How does a binder grip a surface where greasy side chains lie among charges and exposed backbone? That is the problem at this site on NirD, the small subunit of nitrite reductase from Bacillales. Its strands and loops offer nonpolar patches to cover, but burying the polar groups beside them costs energy unless they find new partners.

The target sequence is: MTTQQSAIYYPAGEIEEFLPQIGRVVEVKGQSLAVFRTSDGTIFAAENRSPHPKGGPLAEGMVSGYDLYDPLYDWKIDLNTGLVQAPDQGQVRMYPVKIENGQVWIAI

The binder is a nanobody that starts as: QLQLVESGGGLVQAGGSLRLSCTASGSVEIVGWFRQGPGKEREFVAYILWDTGITYYADSVKGRFTISRDNAKNTLYLQMNSLKSEDTAVYYCAAIDADDPDALVWGKGTRVTVSS

Predicted complex (target, then binder):
């Protein structure tokens, strides 16, 4: 059973606008999101801020499999959970995504 | 262990051009260029997906820089045109090792200085 509740979905662009294995910044309700497309076509949406104390954008990261490589701090983030992988620690807020008729929708 | 060796940096006048090279000792999945200017944080410049040739650029370099690869030489290039003083930085090659994607691999960097 999913834990998703009364979130509102907003349009974030067509699937073709998202290149595989790289990120794109999407503004939704004034929030800056980092949106990634995996090589198998899965879309993940994260807050566009590194969980590192110094911050910085995440959208410039590279994706392989379901791992996001944050080159600013050499961190590796599991896109399924938003967790920074060992030996580092941290978490990025992840947002629900759905795709309907080629349109990407993100719940905030 | 994958190694990346950059070359091609140097001194160039504003408006000029320079081509950087990055030779990889093994297979890469995604490879790109980052830079760090004096007193600044490291920033993204460009990526290329090795197998497909799909590219992505930072807004500050779009239209001026072109990333490409030569599969036979296992070498990544960055063609930098219309250079500005703001492009002065140490340029780093970084890659995801196609055979061991545990962490990013970084080169030692090559210095580019753009004079007015």
């Amino acid at each position: 059973m999913t834990t998703q509740q009364s979130a509102i979905y907003y349009p974030a662009g067509e699937i073709e606008e998202f290149l595989p294995q790289i990120g794109r910044v999407v503004e939704v309700k004034g929030q800056s999101l980092a949106v990634f497309r995996t090589s198998d076509g899965t879309i993940f949406a994260a807050e566009n801020r590194s969980p590192h104390p110094k911050g910085g954008p995440l959208a410039e990261g590279m994706v392989s499999g379901y791992d996001l490589y944050d080159p600013l701090y050499d961190w590796k983030i599991d896109l399924n959970t938003g967790l920074v992988q060992a030996p580092d620690q941290g978490q990025v807020r992840m947002y629900p995504v759905k795709i309907e008729n080629g349109q990407v929708w993100i719940a905030i | 262990q994958l190694q990346l060796v950059e070359s091609g940096g140097g001194l160039v006048q504003a408006g000029g051009s320079l081509r950087l090279s990055c030779t990889a000792s093994g297979s890469v999945e995604i490879v790109g260029w980052f830079r760090q200017g004096p007193g600044k944080e490291r920033e993204f410049v460009a990526y290329i997906l090795w197998d497909t040739g799909i590219t992505y650029y930072a807004d500050s370099v779009k239209g001026r820089f072109t990333i490409s690869r030569d599969n036979a030489k296992n070498t990544l290039y960055l063609q930098m045109n219309s250079l500005k003083s703001e492009d002065t930085a140490v340029y780093y090659c970084a890659a995801i090792d196609a055979d061991d994607p545990d962490a990013l691999v970084w080169g030692k960097g090559t210095r580019v200085t753009v004079s007015s």

All structures and effects described here are computed predictions, and none has been checked by experiment. Residues are numbered sequentially along each chain, not by an antibody scheme. Each mutant is made from, and compared with, the baseline, meaning the best design so far.

How would mutating the binder's isoleucine 30 to threonine and isoleucine 96 to proline change the interaction? It is predicted to weaken it greatly. In the baseline, Ile30 rests against the target's Gln21 and Met62, and Ile96 against its Ser64 and Tyr69. The mutant cannot be placed reliably on the target. Threonine offers less nonpolar surface and proline constrains the backbone, so either could be responsible.

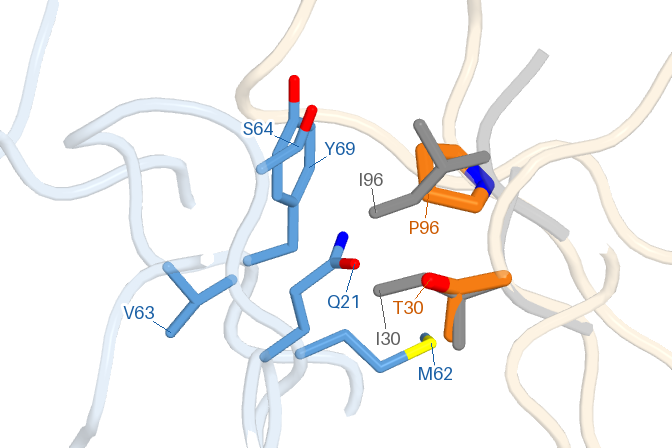
Isoleucine 30 to threonine and isoleucine 96 to proline, laid onto the baseline pose, with old side chains gray, new ones orange and target residues, including Gln21, Met62 and Tyr69, blue. Only one of the repeated predictions is pictured each time, with dashes for its possible hydrogen bonds; the text counts only contacts that most of the models share.

Does changing tyrosine 47 to methionine leave the target bound more firmly than the baseline does? No, less firmly, by prediction. The binder's Tyr47 lies across the target's Ile22, Glu60, Gly61 and Met62 and hydrogen-bonds to the Glu60 backbone. Methionine keeps only Ile22 and Met62, and nearby binder residues lose touch with the target's Pro20 and Gln21. A broad ring probably covers this patch better than a flexible chain.

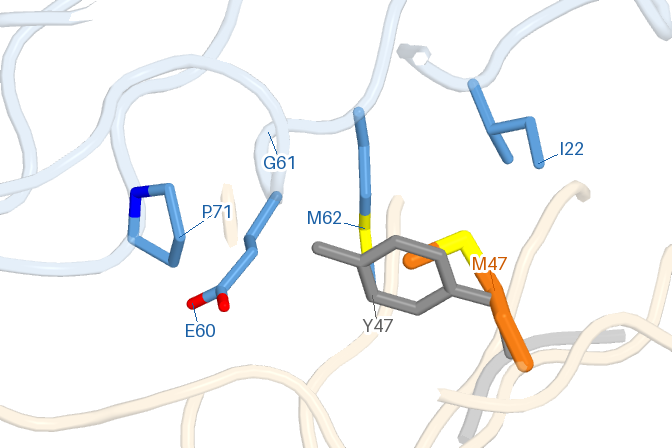
Tyrosine 47 to methionine, beside the target's Ile22, Glu60, Gly61 and Met62.

After mutating glutamate 29 to leucine, does binding go down? Yes, predicted binding drops sharply. The binder's Glu29 hydrogen-bonds to the target's Gln21 and Ser64, which a leucine side chain cannot do. No dependable binding arrangement emerges for the mutant, suggesting that these polar links help position the nanobody.

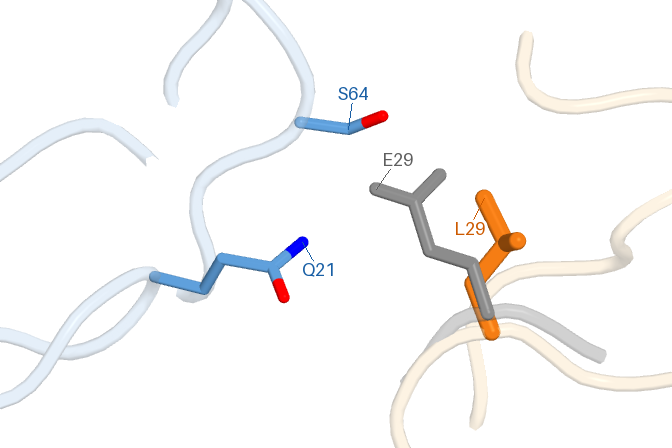
Glutamate 29 to leucine, with the target's Gln21 and Ser64.

Is binding impaired by leucine 49 to phenylalanine together with tyrosine 56 to leucine? Yes, it is predicted to be badly impaired. Phe49 keeps the target's Pro20 and Ile22 but loses Gln21, while Leu56 only grazes Ile22, where tyrosine sits snugly. The binder's Tyr47 and Ile54 also shed contacts. Packing appears to loosen across the patch, though the mutations' shares cannot be separated here.

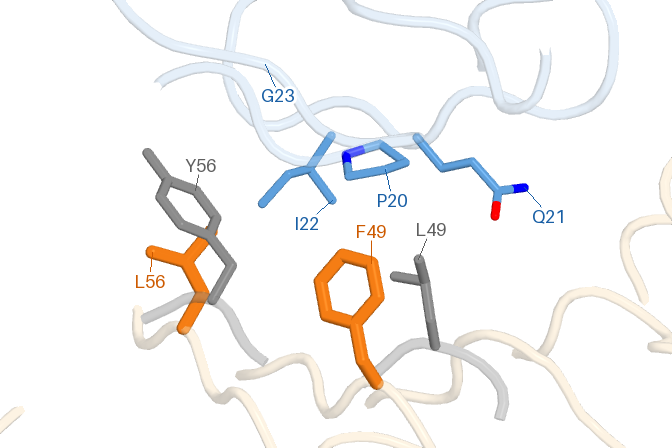
Leucine 49 to phenylalanine and tyrosine 56 to leucine, along the target's Pro20 through Gly23.

Would changing leucine 49 to tyrosine hurt the binder's grip? Yes, it is expected to weaken it. Leucine touches the target's Pro20, Gln21 and Ile22, whereas tyrosine shifts to Leu19 and Pro20 and hydrogen-bonds to the Pro20 backbone. The target's Ser64 trades its bond with the binder's Glu29 for one with the Pro101 backbone, and the binder's Tyr47 loses some packing. The new bonds apparently do not repay the disturbance.

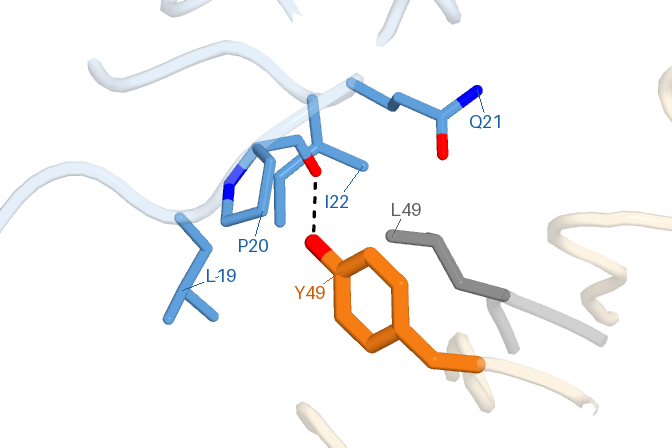
Leucine 49 to tyrosine, next to the target's Leu19 through Ile22.

Does the tyrosine 47 to asparagine mutant still hold the target as well as before? No, its computed hold is far weaker. The model finds no convincing placement for it. Asparagine can form hydrogen bonds, but is probably too short to span the target's Ile22, Glu60, Gly61 and Met62 as tyrosine does. As with methionine, losing the ring seems costly.

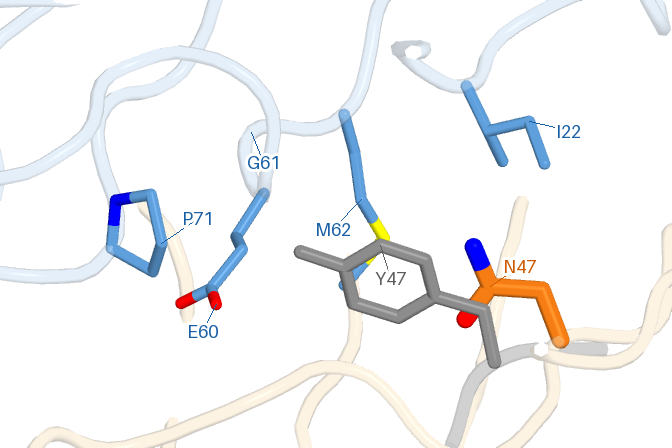
Tyrosine 47 to asparagine, with the target's Ile22, Glu60, Gly61 and Met62.

How would mutating tyrosine 56 to asparagine change the interaction? It is predicted to strengthen it greatly, and this mutant becomes the baseline. Both side chains lean on the target's Ile22, so the differences lie elsewhere. The binder's Glu41 and Arg42 gain salt bridges to the target's Lys54 and Asp74, respectively, while its Tyr47 lets go of the target's Glu60 and its Ile30 of Gln21. The smaller residue may let the nanobody settle into better charge pairing.

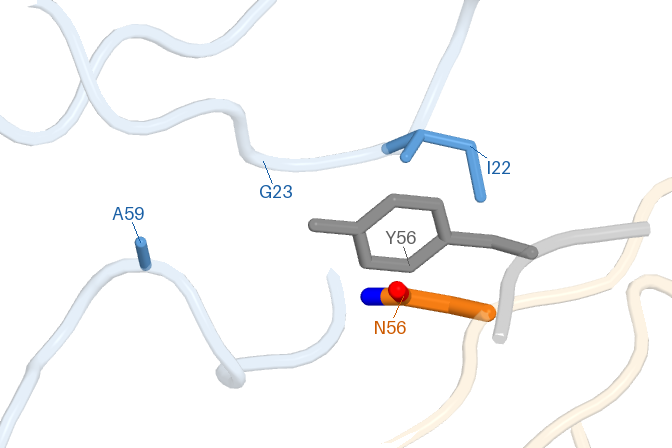
Tyrosine 56 to asparagine, near the target's Ile22, Gly23 and Ala59.

Does changing isoleucine 96 to glutamate leave the target more firmly bound? No, much less firmly, according to the model. In this baseline, the binder's Ile96 nestles against the target's Met62 and Tyr69. The mutant has no trustworthy docked structure, plausibly because a carboxylate is expensive to bury against methionine and an aromatic ring.

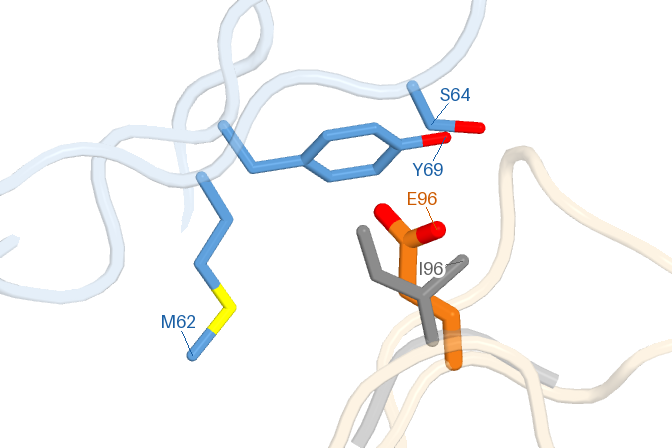
Isoleucine 96 to glutamate, laid onto the baseline pose beside the target's Met62, Ser64 and Tyr69.

After mutating leucine 49 to isoleucine, does binding go down? No, predicted binding stays about level, and the baseline is unchanged. Both isomers contact the target's Gln21 and Ile22, as suits their similar size and greasiness. The binder's Tyr47 and Ile54 pick up the target's Gly61 and Leu19, respectively, without evident benefit.

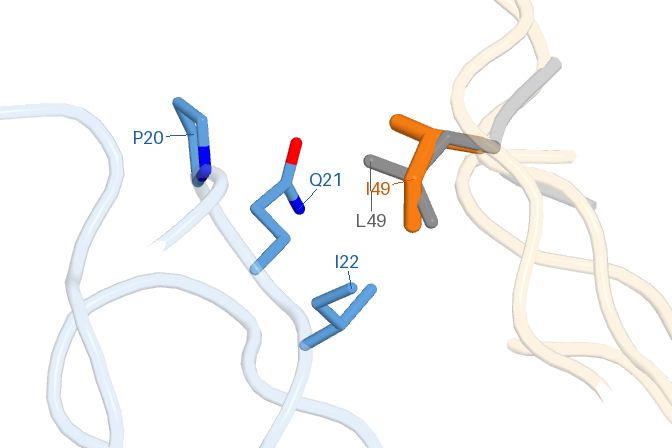
Leucine 49 to isoleucine, with the target's Pro20, Gln21 and Ile22.

Is binding impaired by proline 101 to leucine combined with alanine 103 to threonine? Yes, the prediction is that it suffers. The binder's backbone at position 101 still hydrogen-bonds to the target's Tyr69, and position 103 still only brushes that residue. The contacts do not explain the loss, and neither mutation can be singled out.

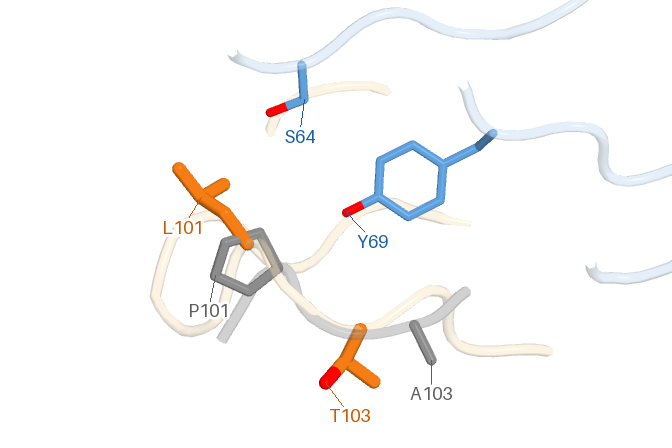
Proline 101 to leucine and alanine 103 to threonine, near the target's Ser64 and Tyr69.

Would changing alanine 94 to valine hurt the binder's grip? No, it is expected to improve it, and Val94 joins the baseline. Like alanine, valine hardly reaches the target's Met62, but the binder's Phe34 exchanges its contact with Met62 for one with the target's Leu72. The benefit may be indirect, with a little extra bulk adjusting neighboring side chains.

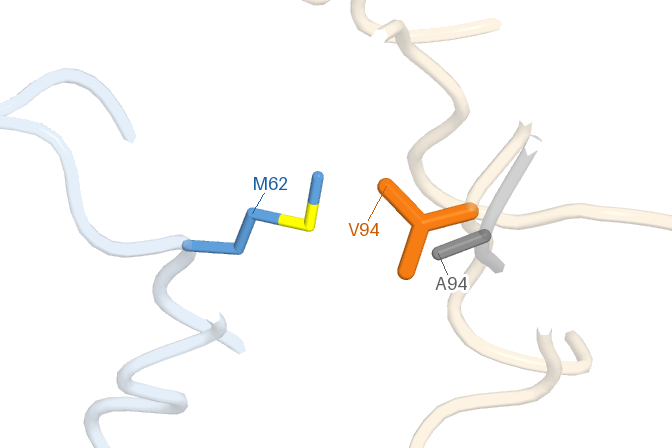
Alanine 94 to valine, with the target's Met62.

With leucine 49 to isoleucine and proline 101 to lysine, does the binder still hold on as well? Yes, and even better in the model, so both mutations are carried forward. Ile49 keeps the target's Gln21 and Ile22. Lys101 retains the backbone hydrogen bond to the target's Tyr69, adds another to Lys76, and bonds to Ser64 through its side chain, although the binder's Asp102 loses its salt bridge to Lys76. Since Ile49 alone makes little difference on an earlier baseline, lysine is the likelier source of the gain.

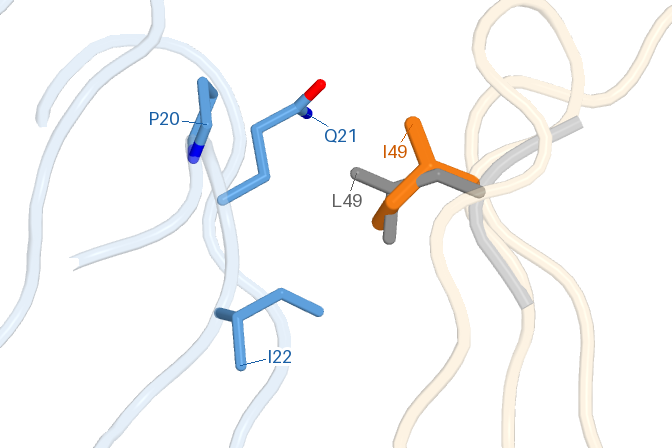
Leucine 49 to isoleucine, beside the target's Pro20, Gln21 and Ile22.

How would mutating isoleucine 54 to phenylalanine change the interaction? By prediction, it would hardly change it, and the baseline keeps Ile54. Phenylalanine preserves the contacts with the target's Leu19 and Ile22 and also reaches Pro20. This position seems to have room for a ring without needing one.

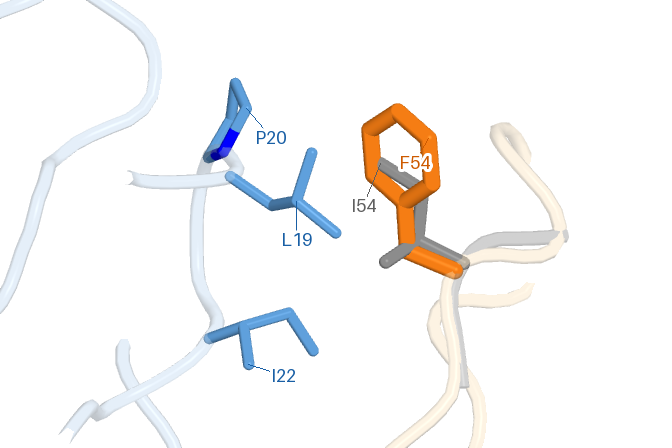
Isoleucine 54 to phenylalanine, with the target's Leu19, Pro20 and Ile22.

Do isoleucine 30 to arginine and isoleucine 49 to phenylalanine leave the target more firmly bound? No, the modelled binding is far weaker. Ile30 normally meets the target's Gln21 and Met62, and Ile49 its Gln21 and Ile22, but the mutant's position on the target is uncertain. Both replacements are larger and one is charged, so either or both may disrupt the fit around Gln21.

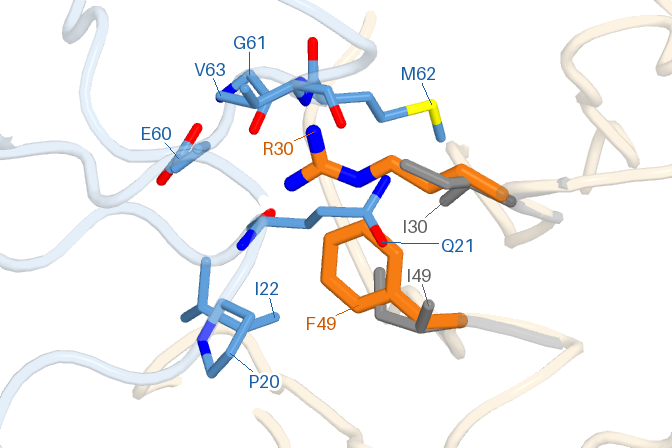
Isoleucine 30 to arginine and isoleucine 49 to phenylalanine, laid onto the baseline pose near the target's Gln21, Ile22 and Met62.

After mutating valine 94 to methionine, does binding go down? Yes, it is predicted to fall. Methionine presses against the target's Met62, which valine only skims, but the binder's Ile96 loses its own contact there. The longer chain may displace a useful neighbor, and a new contact between the binder's Ile54 and the target's Pro20 does not appear to compensate.

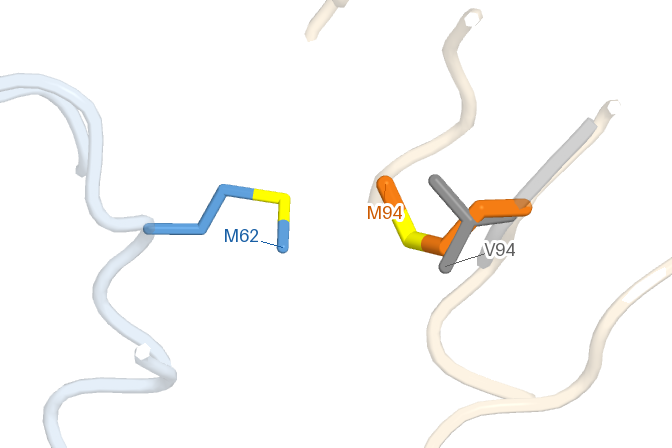
Valine 94 to methionine, beside the target's Met62.

Is binding impaired by isoleucine 49 to phenylalanine on its own? Yes, computed binding is impaired. The ring still meets the target's Gln21 and Ile22, but the binder's Tyr47 comes away from Ile22 and Gly61, and its Ile54 from the target's Leu19. As with tyrosine here, aromatic bulk seems to unsettle the surrounding packing.

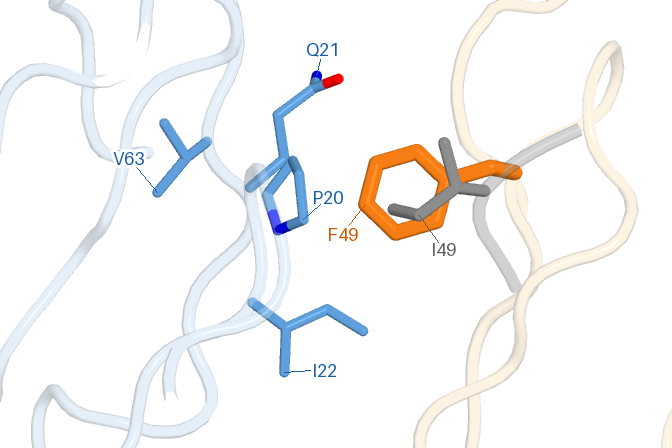
Isoleucine 49 to phenylalanine, with the target's Pro20, Gln21, Ile22 and Val63.

Would changing isoleucine 96 to arginine hurt the binder's grip? Yes, it is expected to weaken it severely. A long, charged chain replaces the isoleucine lying against the target's Met62 and Tyr69, and no reliable complex emerges. Since glutamate also fares badly, this spot appears to need nonpolar packing and to reject charge of either sign.

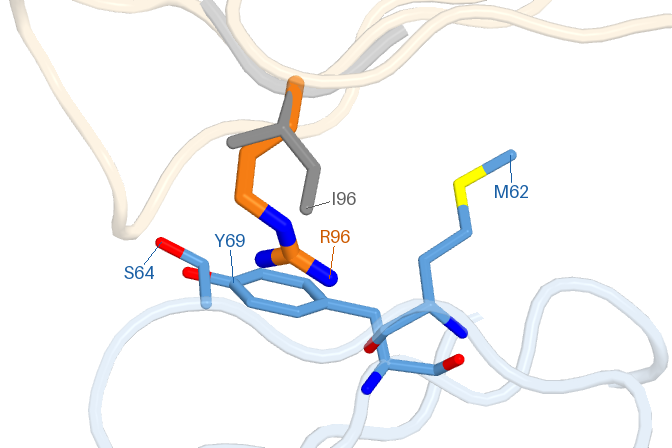
Isoleucine 96 to arginine, laid onto the baseline pose near the target's Met62, Ser64 and Tyr69.

The best design overall carries leucine 49 to isoleucine, tyrosine 56 to asparagine, alanine 94 to valine and proline 101 to lysine. It is predicted to bind far better than the starting nanobody, and its interface is modelled with confidence.

Its sequence is: QLQLVESGGGLVQAGGSLRLSCTASGSVEIVGWFRQGPGKEREFVAYIIWDTGITNYADSVKGRFTISRDNAKNTLYLQMNSLKSEDTAVYYCVAIDADDKDALVWGKGTRVTVSS

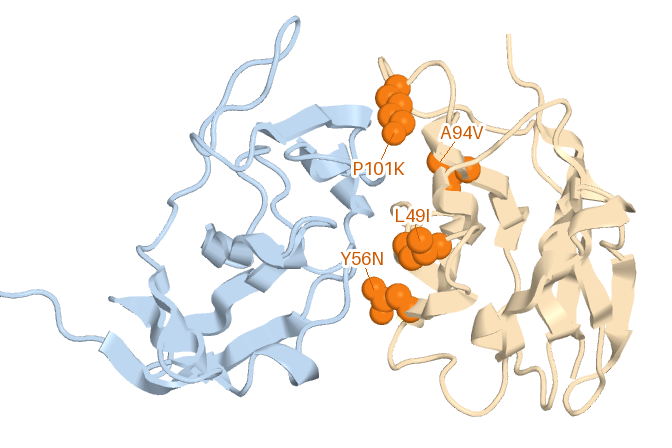
The whole final complex, with the target pale blue, the binder pale orange and the side chains that differ from the start as orange spheres.

What, then, does this target want from a binder? The predictions favor compact nonpolar side chains on its greasy patches: isoleucine at binder position 96 against the target's Met62 and Tyr69, and leucine or isoleucine at 49 against its Gln21 and Ile22. They favor tyrosine at 47 to span the target's Ile22, Gly61 and Met62, and valine over alanine or methionine at 94. Position 54 accepts isoleucine or phenylalanine. The binder's Ile30 looks worth keeping, though it is only ever changed alongside another residue.

Around that packing, the predictions favor polar residues on the binder: Glu29 bonding to the target's Gln21 and Ser64, asparagine at 56, and probably lysine at 101. In the final model, the binder's Glu41 and Arg42 pair with the target's Lys54 and Asp74, while its Phe34, Leu104 and Trp106 gather around the target's Pro71, though no mutant tests these roles directly.

The predictions argue against charge at 96, leucine at 29, aromatic rings at 49 and giving up the ring at 47. They also caution against adding bulk just to reach more of the target, because a side chain that gains a contact can cost its neighbors theirs.